# Shaping a nanobody against a Paracoccus aldolase

The starting design is a 113-residue nanobody for which the model finds no reliable placement on its target, 2,4-dihydroxyhept-2-ene-1,7-dioic acid aldolase from Paracoccus. Every structure and change in binding described here is a computational prediction, not an experimental observation.

Target sequence, possibly one domain of the protein: MARPFAGGSGMRLSAHLPTTRPVPIMTTAARHFAHKVAVEQDEGSARIAFPGGTGVMTADAAGLALMIEAESAEAAERVRQVFEGHLLRFAHRESPKPLVWTEIQPAPPL

Starting nanobody: QVQLQESGGGLVQPGGSLRLSCAASGTIFSLNFMGWYRQAPGKERELVASIEFDDSTEYAESVEGRFTISRDNVKNTLYLQMNSLKPEDTAMYYCRDFGTDSWGQGTQVTVSS

Computed backbone of the complex, before any changes:
């Protein structure tokens, strides 16, 4: 099965949401989006199939590691707005700052 | 960057209606996740209504059934239809784009007899 982002002008972004409550916030976000789009969740991560891209959350000791993989820069920005907007709202009790997103390149094939 | 400008506020009697507009402009994907907030004198700013990319909506309990959020993606405008207005709805109303954390300057709604 071909992946939708292979060979295109896709974009991959990463960020980190500092929080003392990574699993509750991740679970809240996953439940919210599951009413709207396909969501896969396991014990420490969740993957959300947004239109035009994928948002991934992974719980770690300092909060949530975030990744966006999208079919274009424009799609990545749309996913970022929805994904970050909801995460910051769900984490509002901790007064989170706007996230810093960094473009990452795929690791070369081994 | 998104620029937001509200309009449509004013003075209205209890039981009346107003429709607020928020014109959005800029070079980014506005209107994906938007909301209306309000702040009455001496009170905290509160979320009144929000709308998401799939057009699903959420409302504060105090306004549910009376207020309706909507948008027009052709005009890049967010709306708040406010019906059955009460004196408790008196506040400055602000439009917010959650994705860019942008706010408008606000429009005053005053409900008094």
């Amino acid at each position: 099965m071909a992946r939708p982002f292979a060979g295109g002008s896709g974009m991959r972004l990463s960020a980190h949401l500092p929080t003392t409550r990574p699993v509750p916030i991740m679970t809240t976000a996953a439940r919210h989006f599951a009413h709207k789009v396909a969501v896969e969740q396991d014990e420490g991560s969740a993957r959300i199939a947004f239109p035009g891209g994928t948002g991934v959350m992974t719980a770690d000791a300092a909060g949530l590691a975030l990744m966006i993989e999208a079919e274009s820069a424009e799609a990545a920005e749309r996913v970022r707005q929805v994904f970050e907007g909801h995460l910051l709202r769900f984490a509002h009790r901790e007064s989170p700052k706007p996230l810093v997103w960094t473009e990452i390149q795929p690791a070369p094939p081994l | 960057q998104v620029q937001l400008q509200e309009s449509g506020g004013g003075l209205v009697q209890p039981g009346g209606s107003l429709r607020l507009s928020c014109a959005a402009s800029g070079t980014i994907f506005s209107l994906n996740f938007m909301g209306w907030y309000r702040q009455a004198p001496g009170k905290e700013r509160e979320l009144v209504a929000s709308i998401e990319f799939d057009d699903s909506t959420e409302y504060a309990e105090s306004v549910e059934g009376r207020f309706t959020i909507s948008r027009d993606n052709v005009k890049n405008t967010l709306y708040l239809q406010m019906n059955s207005l009460k004196p408790e709805d008196t506040a400055m109303y602000y439009c917010r784009d959650f994705g860019t954390d942008s706010w408008g300057q606000g429009t005053q709604v005053t409900v008094s007899s």

Residues are numbered consecutively along each chain, not by an antibody scheme. Every replacement is in the binder, and each mutant is compared with the parent sequence, the best design up to that point.

## The CDR1 loop

Problem: What does p.Phe29Ser do in CDR1, where Phe29 has no dependable contacts to describe?

Solution: By the model, this mutant is more likely to bind, and it becomes the parent sequence. The nanobody now takes up a defined position, with Ser29 just grazing target Gln81. So light a contact hardly explains the gain; removing a bulky ring may let the loop settle.

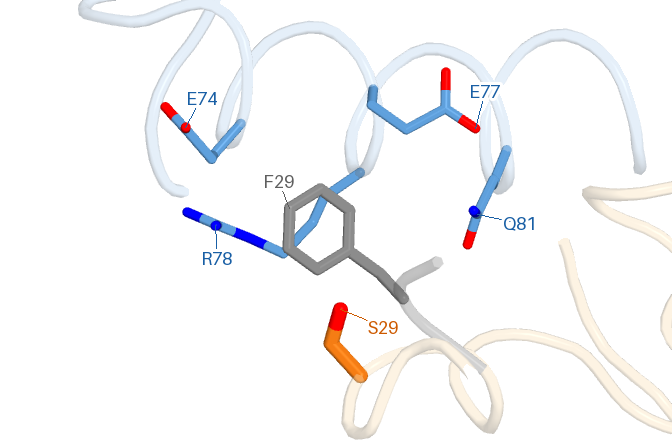
The p.Phe29Ser site beside target Glu74, Glu77, Arg78 and Gln81, with the old side chain gray, the new one orange and target residues blue. The close-ups each come from a single predicted structure, whose polar contacts are dashed; a bond that most other predictions lack is treated as absent in the text.

Problem: Binder Phe33 lies against target Gly85, His86 and Arg89. How does p.Phe33Gly fare?

Solution: The mutant is far less likely to bind, by the model, and has no reliable placement. Target Gly85 has no side chain, leaving a shallow spot on the helix that a ring can cover. A glycine in the binder probably leaves it bare.

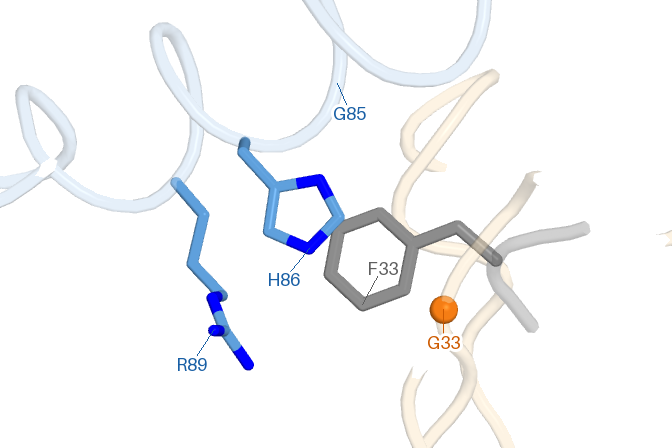
The p.Phe33Gly site with target Gly85, His86 and Arg89.

## The CDR2 and CDR3 loops

Problem: Asp54 in CDR2 rests against target Lys36 and forms a salt bridge with it. What follows from p.Asp54Ser?

Solution: The model rates binding as much less likely and cannot settle on a pose. Serine can form hydrogen bonds, but it is shorter and uncharged, which suggests that the lysine needs a negative partner here.

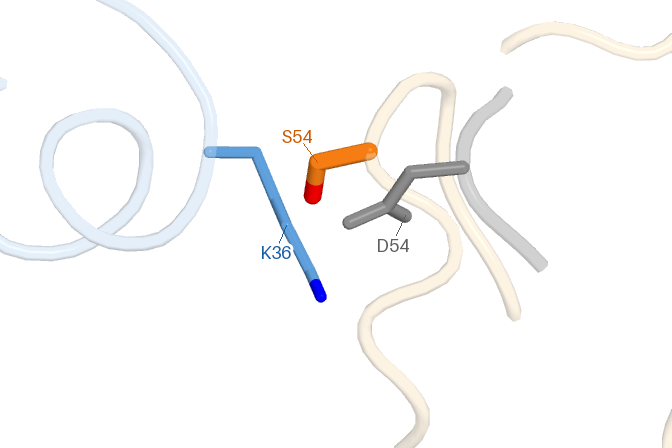
The p.Asp54Ser site with target Lys36.

Problem: Gly99 in CDR3 hydrogen-bonds to target Arg80 through its backbone. What is the effect of p.Gly99Tyr?

Solution: Binding becomes far less likely in the model, with no dependable pose. Glycine allows close approach and unusual backbone angles, so a large side chain may crowd the helix or reshape the loop.

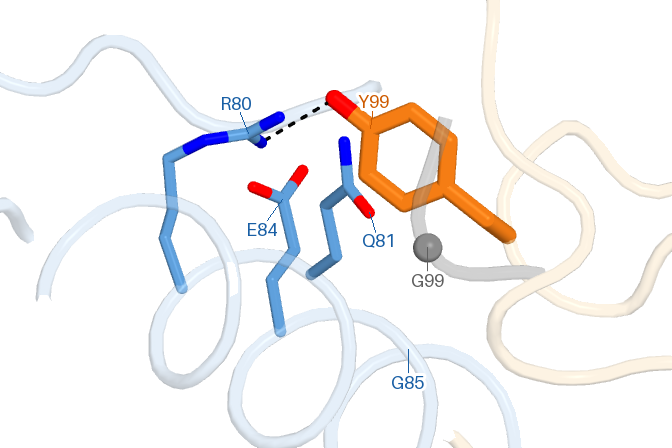
The p.Gly99Tyr site with target Arg80, Gln81, Glu84 and Gly85.

Problem: Phe53 in CDR2 nestles among target Phe33, Lys36, Val37 and Val82. What happens with p.Phe53Thr?

Solution: This mutant is much less likely to bind, by the model, and its position becomes uncertain. These target residues form a largely nonpolar patch, counting the lysine's carbon chain, and threonine is probably too small and polar to cover it.

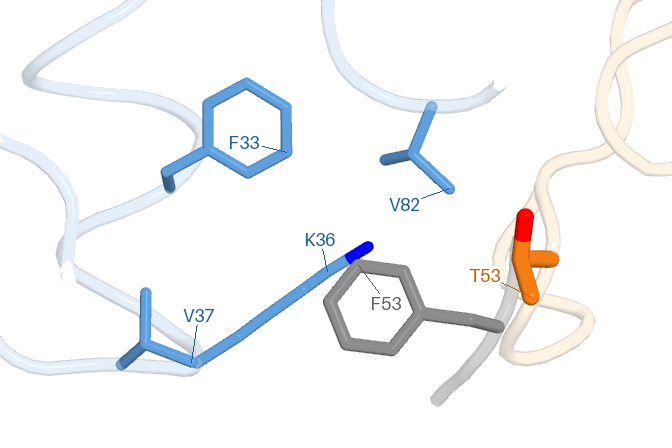
The p.Phe53Thr site with target Phe33, Lys36, Val37 and Val82.

Problem: Glu58 in CDR2 forms a salt bridge with target Arg89, and Thr100 in CDR3 leans on target Gln81. How do p.Glu58Ile and p.Thr100Pro fare together?

Solution: The model finds the mutant less likely to bind and gives it no firm pose. Isoleucine cannot make the salt bridge, while proline constrains the backbone beside binder Gly99. Either could be responsible.

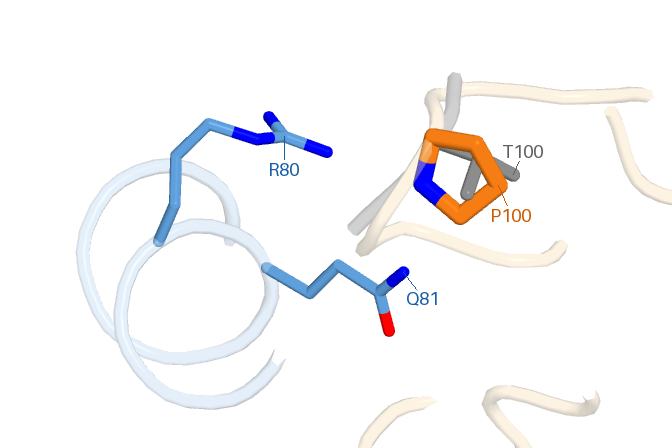
The p.Thr100Pro site with target Arg80 and Gln81, with the mutant laid onto the earlier design's pose.

Problem: Ser56 in CDR2 hydrogen-bonds to target Lys36. What does p.Ser56Tyr do?

Solution: By the model, the mutant is far less likely to bind, and no trustworthy pose emerges. Tyrosine keeps a hydroxyl but holds it much farther from the backbone, so it may overshoot the lysine or crowd its other partners.

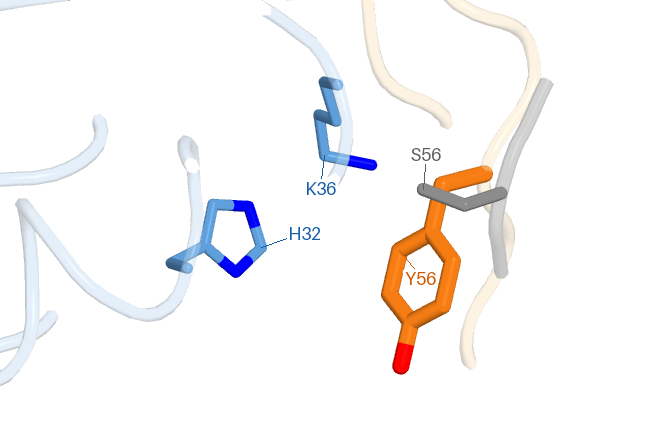
The p.Ser56Tyr site with target His32 and Lys36.

Problem: Binder Phe53 covers target Phe33, Lys36, Val37 and Val82, while the Gly99 backbone bonds to target Arg80. What comes of combining p.Phe53Gln and p.Gly99Tyr?

Solution: The pair makes binding much less likely in the model, which cannot place the nanobody reliably. Since p.Gly99Tyr does that alone, this mutant says little about glutamine, although a polar amide seems a poor match for the patch.

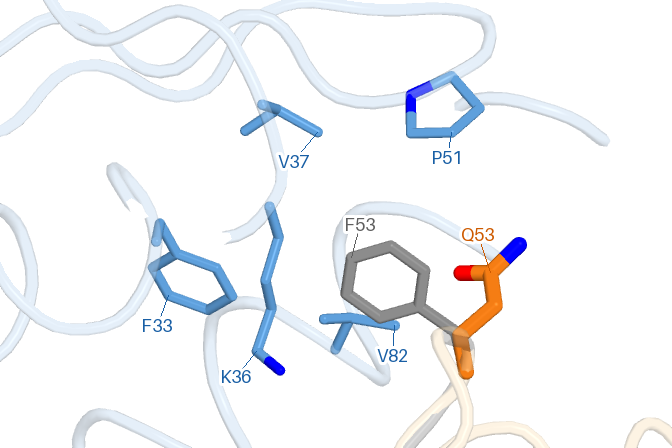
The p.Phe53Gln site with target Phe33, Lys36, Val37, Pro51 and Val82, with the mutant laid onto the earlier design's pose.

## Along the target's helices

Problem: Binder Phe33 meets target Gly85, His86 and Arg89, and binder Phe53 meets target Phe33, Lys36, Val37 and Val82. What results from p.Phe33His with p.Phe53Glu?

Solution: This mutant is far less likely to bind, by the model, and lacks a settled pose. Both nonpolar rings give way to polar groups, probably weakening the packing, but their separate effects cannot be told apart.

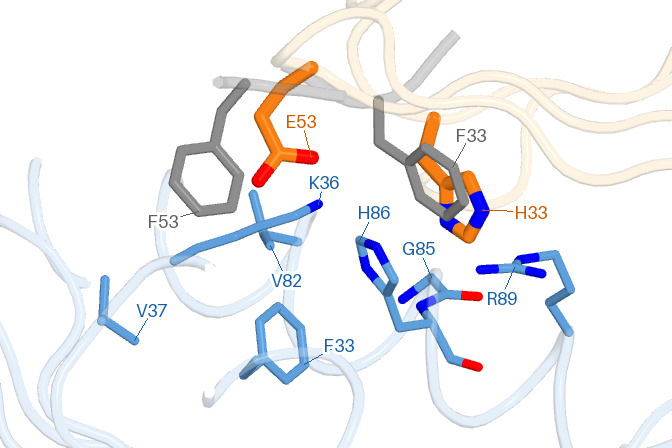
The p.Phe33His and p.Phe53Glu sites with target Phe33, Lys36, Val37, Val82, Gly85, His86 and Arg89.

Problem: Asn32 in CDR1 sits against target Val82. What does p.Asn32Leu change?

Solution: The model makes this mutant far more likely to bind, and it becomes the parent sequence. Leu32 keeps the contact with Val82 and also reaches target Arg78. Leucine is close to asparagine in size but nonpolar, so it probably suits the valine and the arginine's carbon chain better.

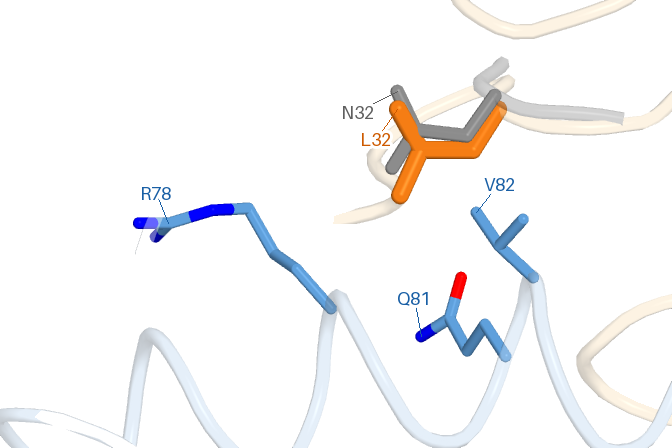
The p.Asn32Leu site with target Arg78, Gln81 and Val82.

Problem: Ile28 in CDR1 has no consistent contact with the target, and Thr100 in CDR3 rests on target Gln81. What do p.Ile28Thr and p.Thr100His do together?

Solution: The mutant is more likely to bind, by the model, and both replacements enter the parent sequence. Thr28 still makes no lasting contact. His100 stays against Gln81 and adds hydrogen bonds to target Glu77 and Arg80. Binder Ser30 and Leu32 gain backbone hydrogen bonds to Gln81, and Leu32 now packs against it too.

Histidine can both donate and accept hydrogen bonds, which plausibly suits this charged stretch. However, Thr28 may help arrange CDR1, so neither replacement earns the credit alone.

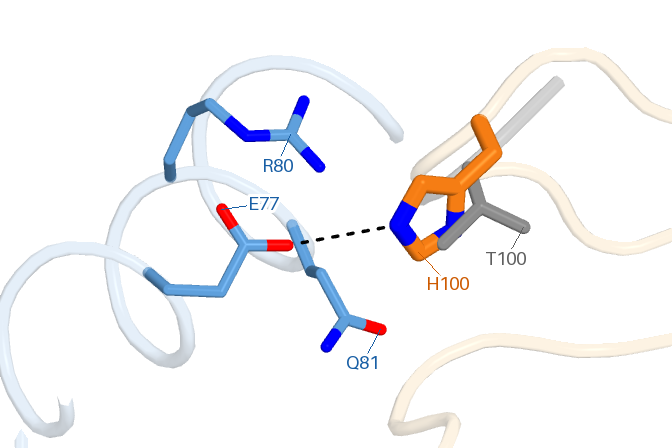
The p.Thr100His site with target Glu77, Arg80 and Gln81.

Problem: Ser50 in CDR2 only brushes target Arg89, and the Gly99 backbone bonds to target Arg80. How does a mutant with p.Ser50Thr and p.Gly99Asp fare?

Solution: Binding is much less likely according to the model, and the pose is unresolved. Although aspartate could in principle pair with Arg80, the result fits the idea that position 99 needs glycine's compactness or flexibility. The added methyl group at position 50 may also contribute.

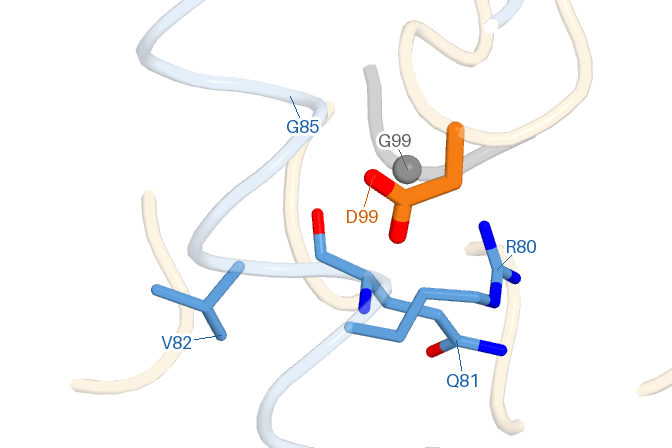
The p.Gly99Asp site with target Arg80, Gln81, Val82 and Gly85.

## Around target Lys36 and His86

Problem: In the current parent sequence, Phe53 touches target Phe33, Lys36, Pro51 and Val82. What is the effect of p.Phe53Lys?

Solution: By the model, the mutant is far less likely to bind, with no convincing placement. Lysine has a long carbon chain but no broad ring, and it brings a positive charge near target Lys36. Like the other replacements here, it probably covers the nonpolar patch poorly.

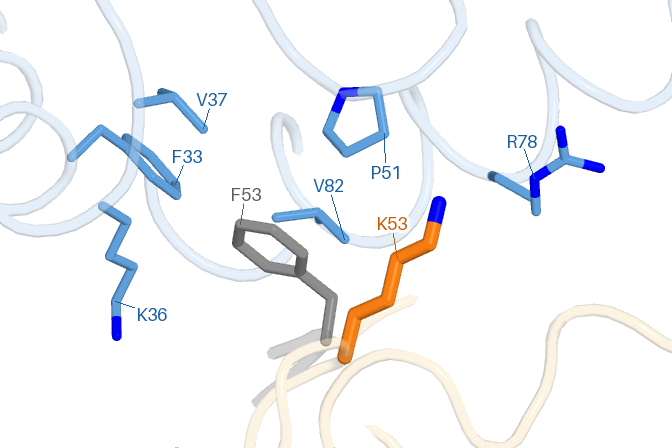
The p.Phe53Lys site with target Phe33, Lys36, Val37, Pro51, Arg78 and Val82, with the mutant laid onto the earlier design's pose.

Problem: Binder Phe33 still covers target Gly85, His86 and Arg89. What follows from p.Phe33Asn?

Solution: The model judges this mutant much less likely to bind. Asn33 hydrogen-bonds to His86, but the ring's packing is gone. Binder Leu32 also loses its backbone bond to target Gln81, and His100 loses its bonds to target Glu77 and Arg80. The ring apparently steadies contacts well beyond its own.

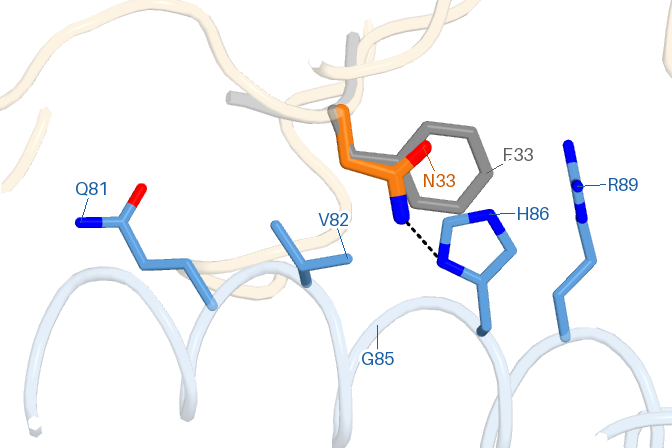
The p.Phe33Asn site with target Gln81, Val82, Gly85, His86 and Arg89.

Problem: Binder Asp54 lies against target Lys36 and pairs with its charge. What happens with p.Asp54Trp?

Solution: This mutant is far less likely to bind, by the model. Trp54 gives up the salt bridge and settles against target Phe50, Pro51 and Val82. Binder Phe33 gains contact with Val82, and binder Glu52 with Lys36 and Val82. Meanwhile, binder Leu32 leaves Val82, binder Phe33 leaves target Arg89, and Glu52 loses a hydrogen bond to target His32.

The interface seems to shift, and the new packing does not compensate. As with serine, the missing negative charge is a likely cause.

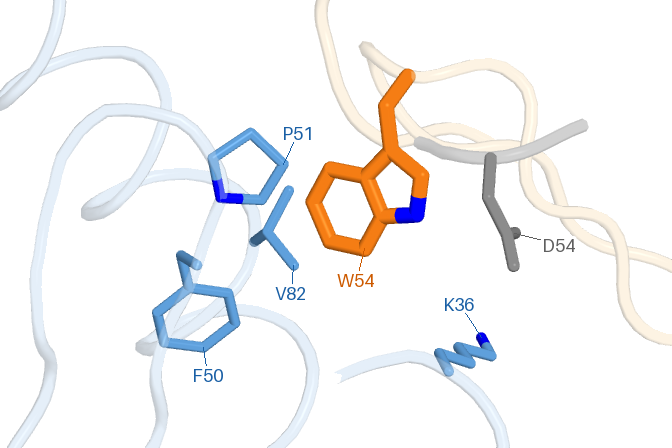
The p.Asp54Trp site with target Lys36, Phe50, Pro51 and Val82.

Problem: Leu31 in CDR1 grazes target Gln81, and binder Phe33 lies on target Gly85, His86 and Arg89. What do p.Leu31Asp and p.Phe33Tyr do together?

Solution: The model rates the mutant as much less likely to bind. Asp31 still only skims Gln81, while Tyr33 packs against Gly85 and His86 and hydrogen-bonds to Arg89. Binder Leu32 stops packing against Gln81, and His100 loses its bond to target Arg80. Either the new charge or the added hydroxyl could nudge the loops out of position.

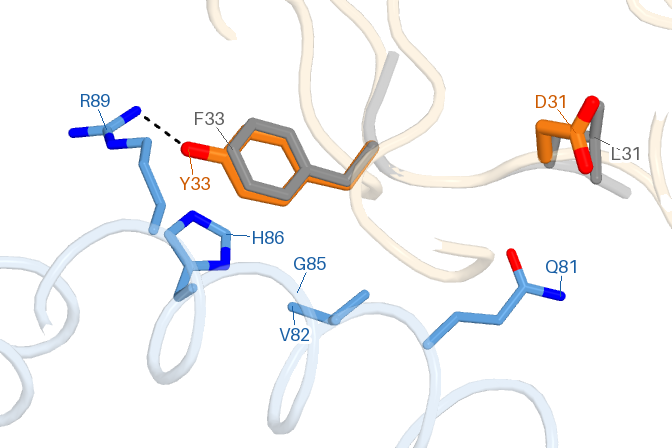
The p.Phe33Tyr and p.Leu31Asp sites with target Gln81, Val82, Gly85, His86 and Arg89.

## The whole interface

The best design carries p.Ile28Thr, p.Phe29Ser, p.Asn32Leu and p.Thr100His. By the model, it is far more likely to bind than the starting design, and its interface is predicted with confidence.

Final nanobody: QVQLQESGGGLVQPGGSLRLSCAASGTTSSLLFMGWYRQAPGKERELVASIEFDDSTEYAESVEGRFTISRDNVKNTLYLQMNSLKPEDTAMYYCRDFGHDSWGQGTQVTVSS

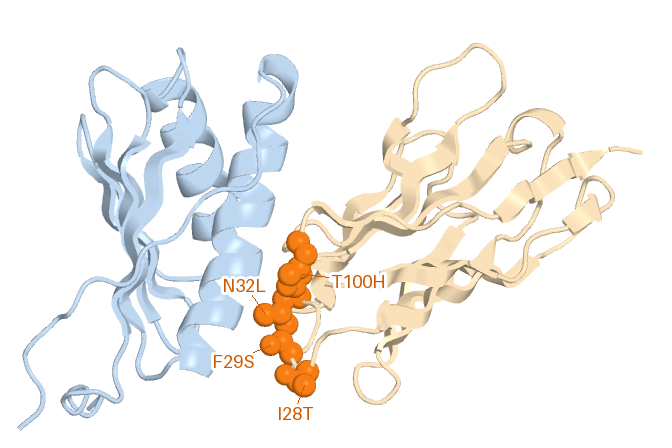
The final complex, with the target pale blue, the binder pale orange and the side chains that differ from the start as orange spheres.

The predictions favor a nonpolar center on this mostly helical site. Binder Leu32 covers target Arg78, Gln81 and Val82, binder Phe33 covers Gly85, His86 and Arg89, and binder Phe53 covers target Phe33, Lys36, Pro51 and Val82. Binder Phe98 adds packing on Gly85 and Arg89, though it is never varied.

Around that center, they favor matched polar partners. Target Lys36 takes salt bridges from binder Glu52 and Asp54 and a hydrogen bond from the small Ser56. Glu52 also bonds to target His32 and His86, and binder Glu58 pairs with target Arg89. Binder His100 reaches target Glu77 and Arg80, while backbone bonds link binder Gly99 to Arg80 and binder Ser30 and Leu32 to Gln81.

The predictions argue against small or polar substitutes for the binder's rings at 33 and 53, loss of the acid at 54, and bulk at 56 or 99, and they prefer serine to phenylalanine at 29. A new hydrogen bond or extra packing is not favored when it comes at the cost of these established contacts.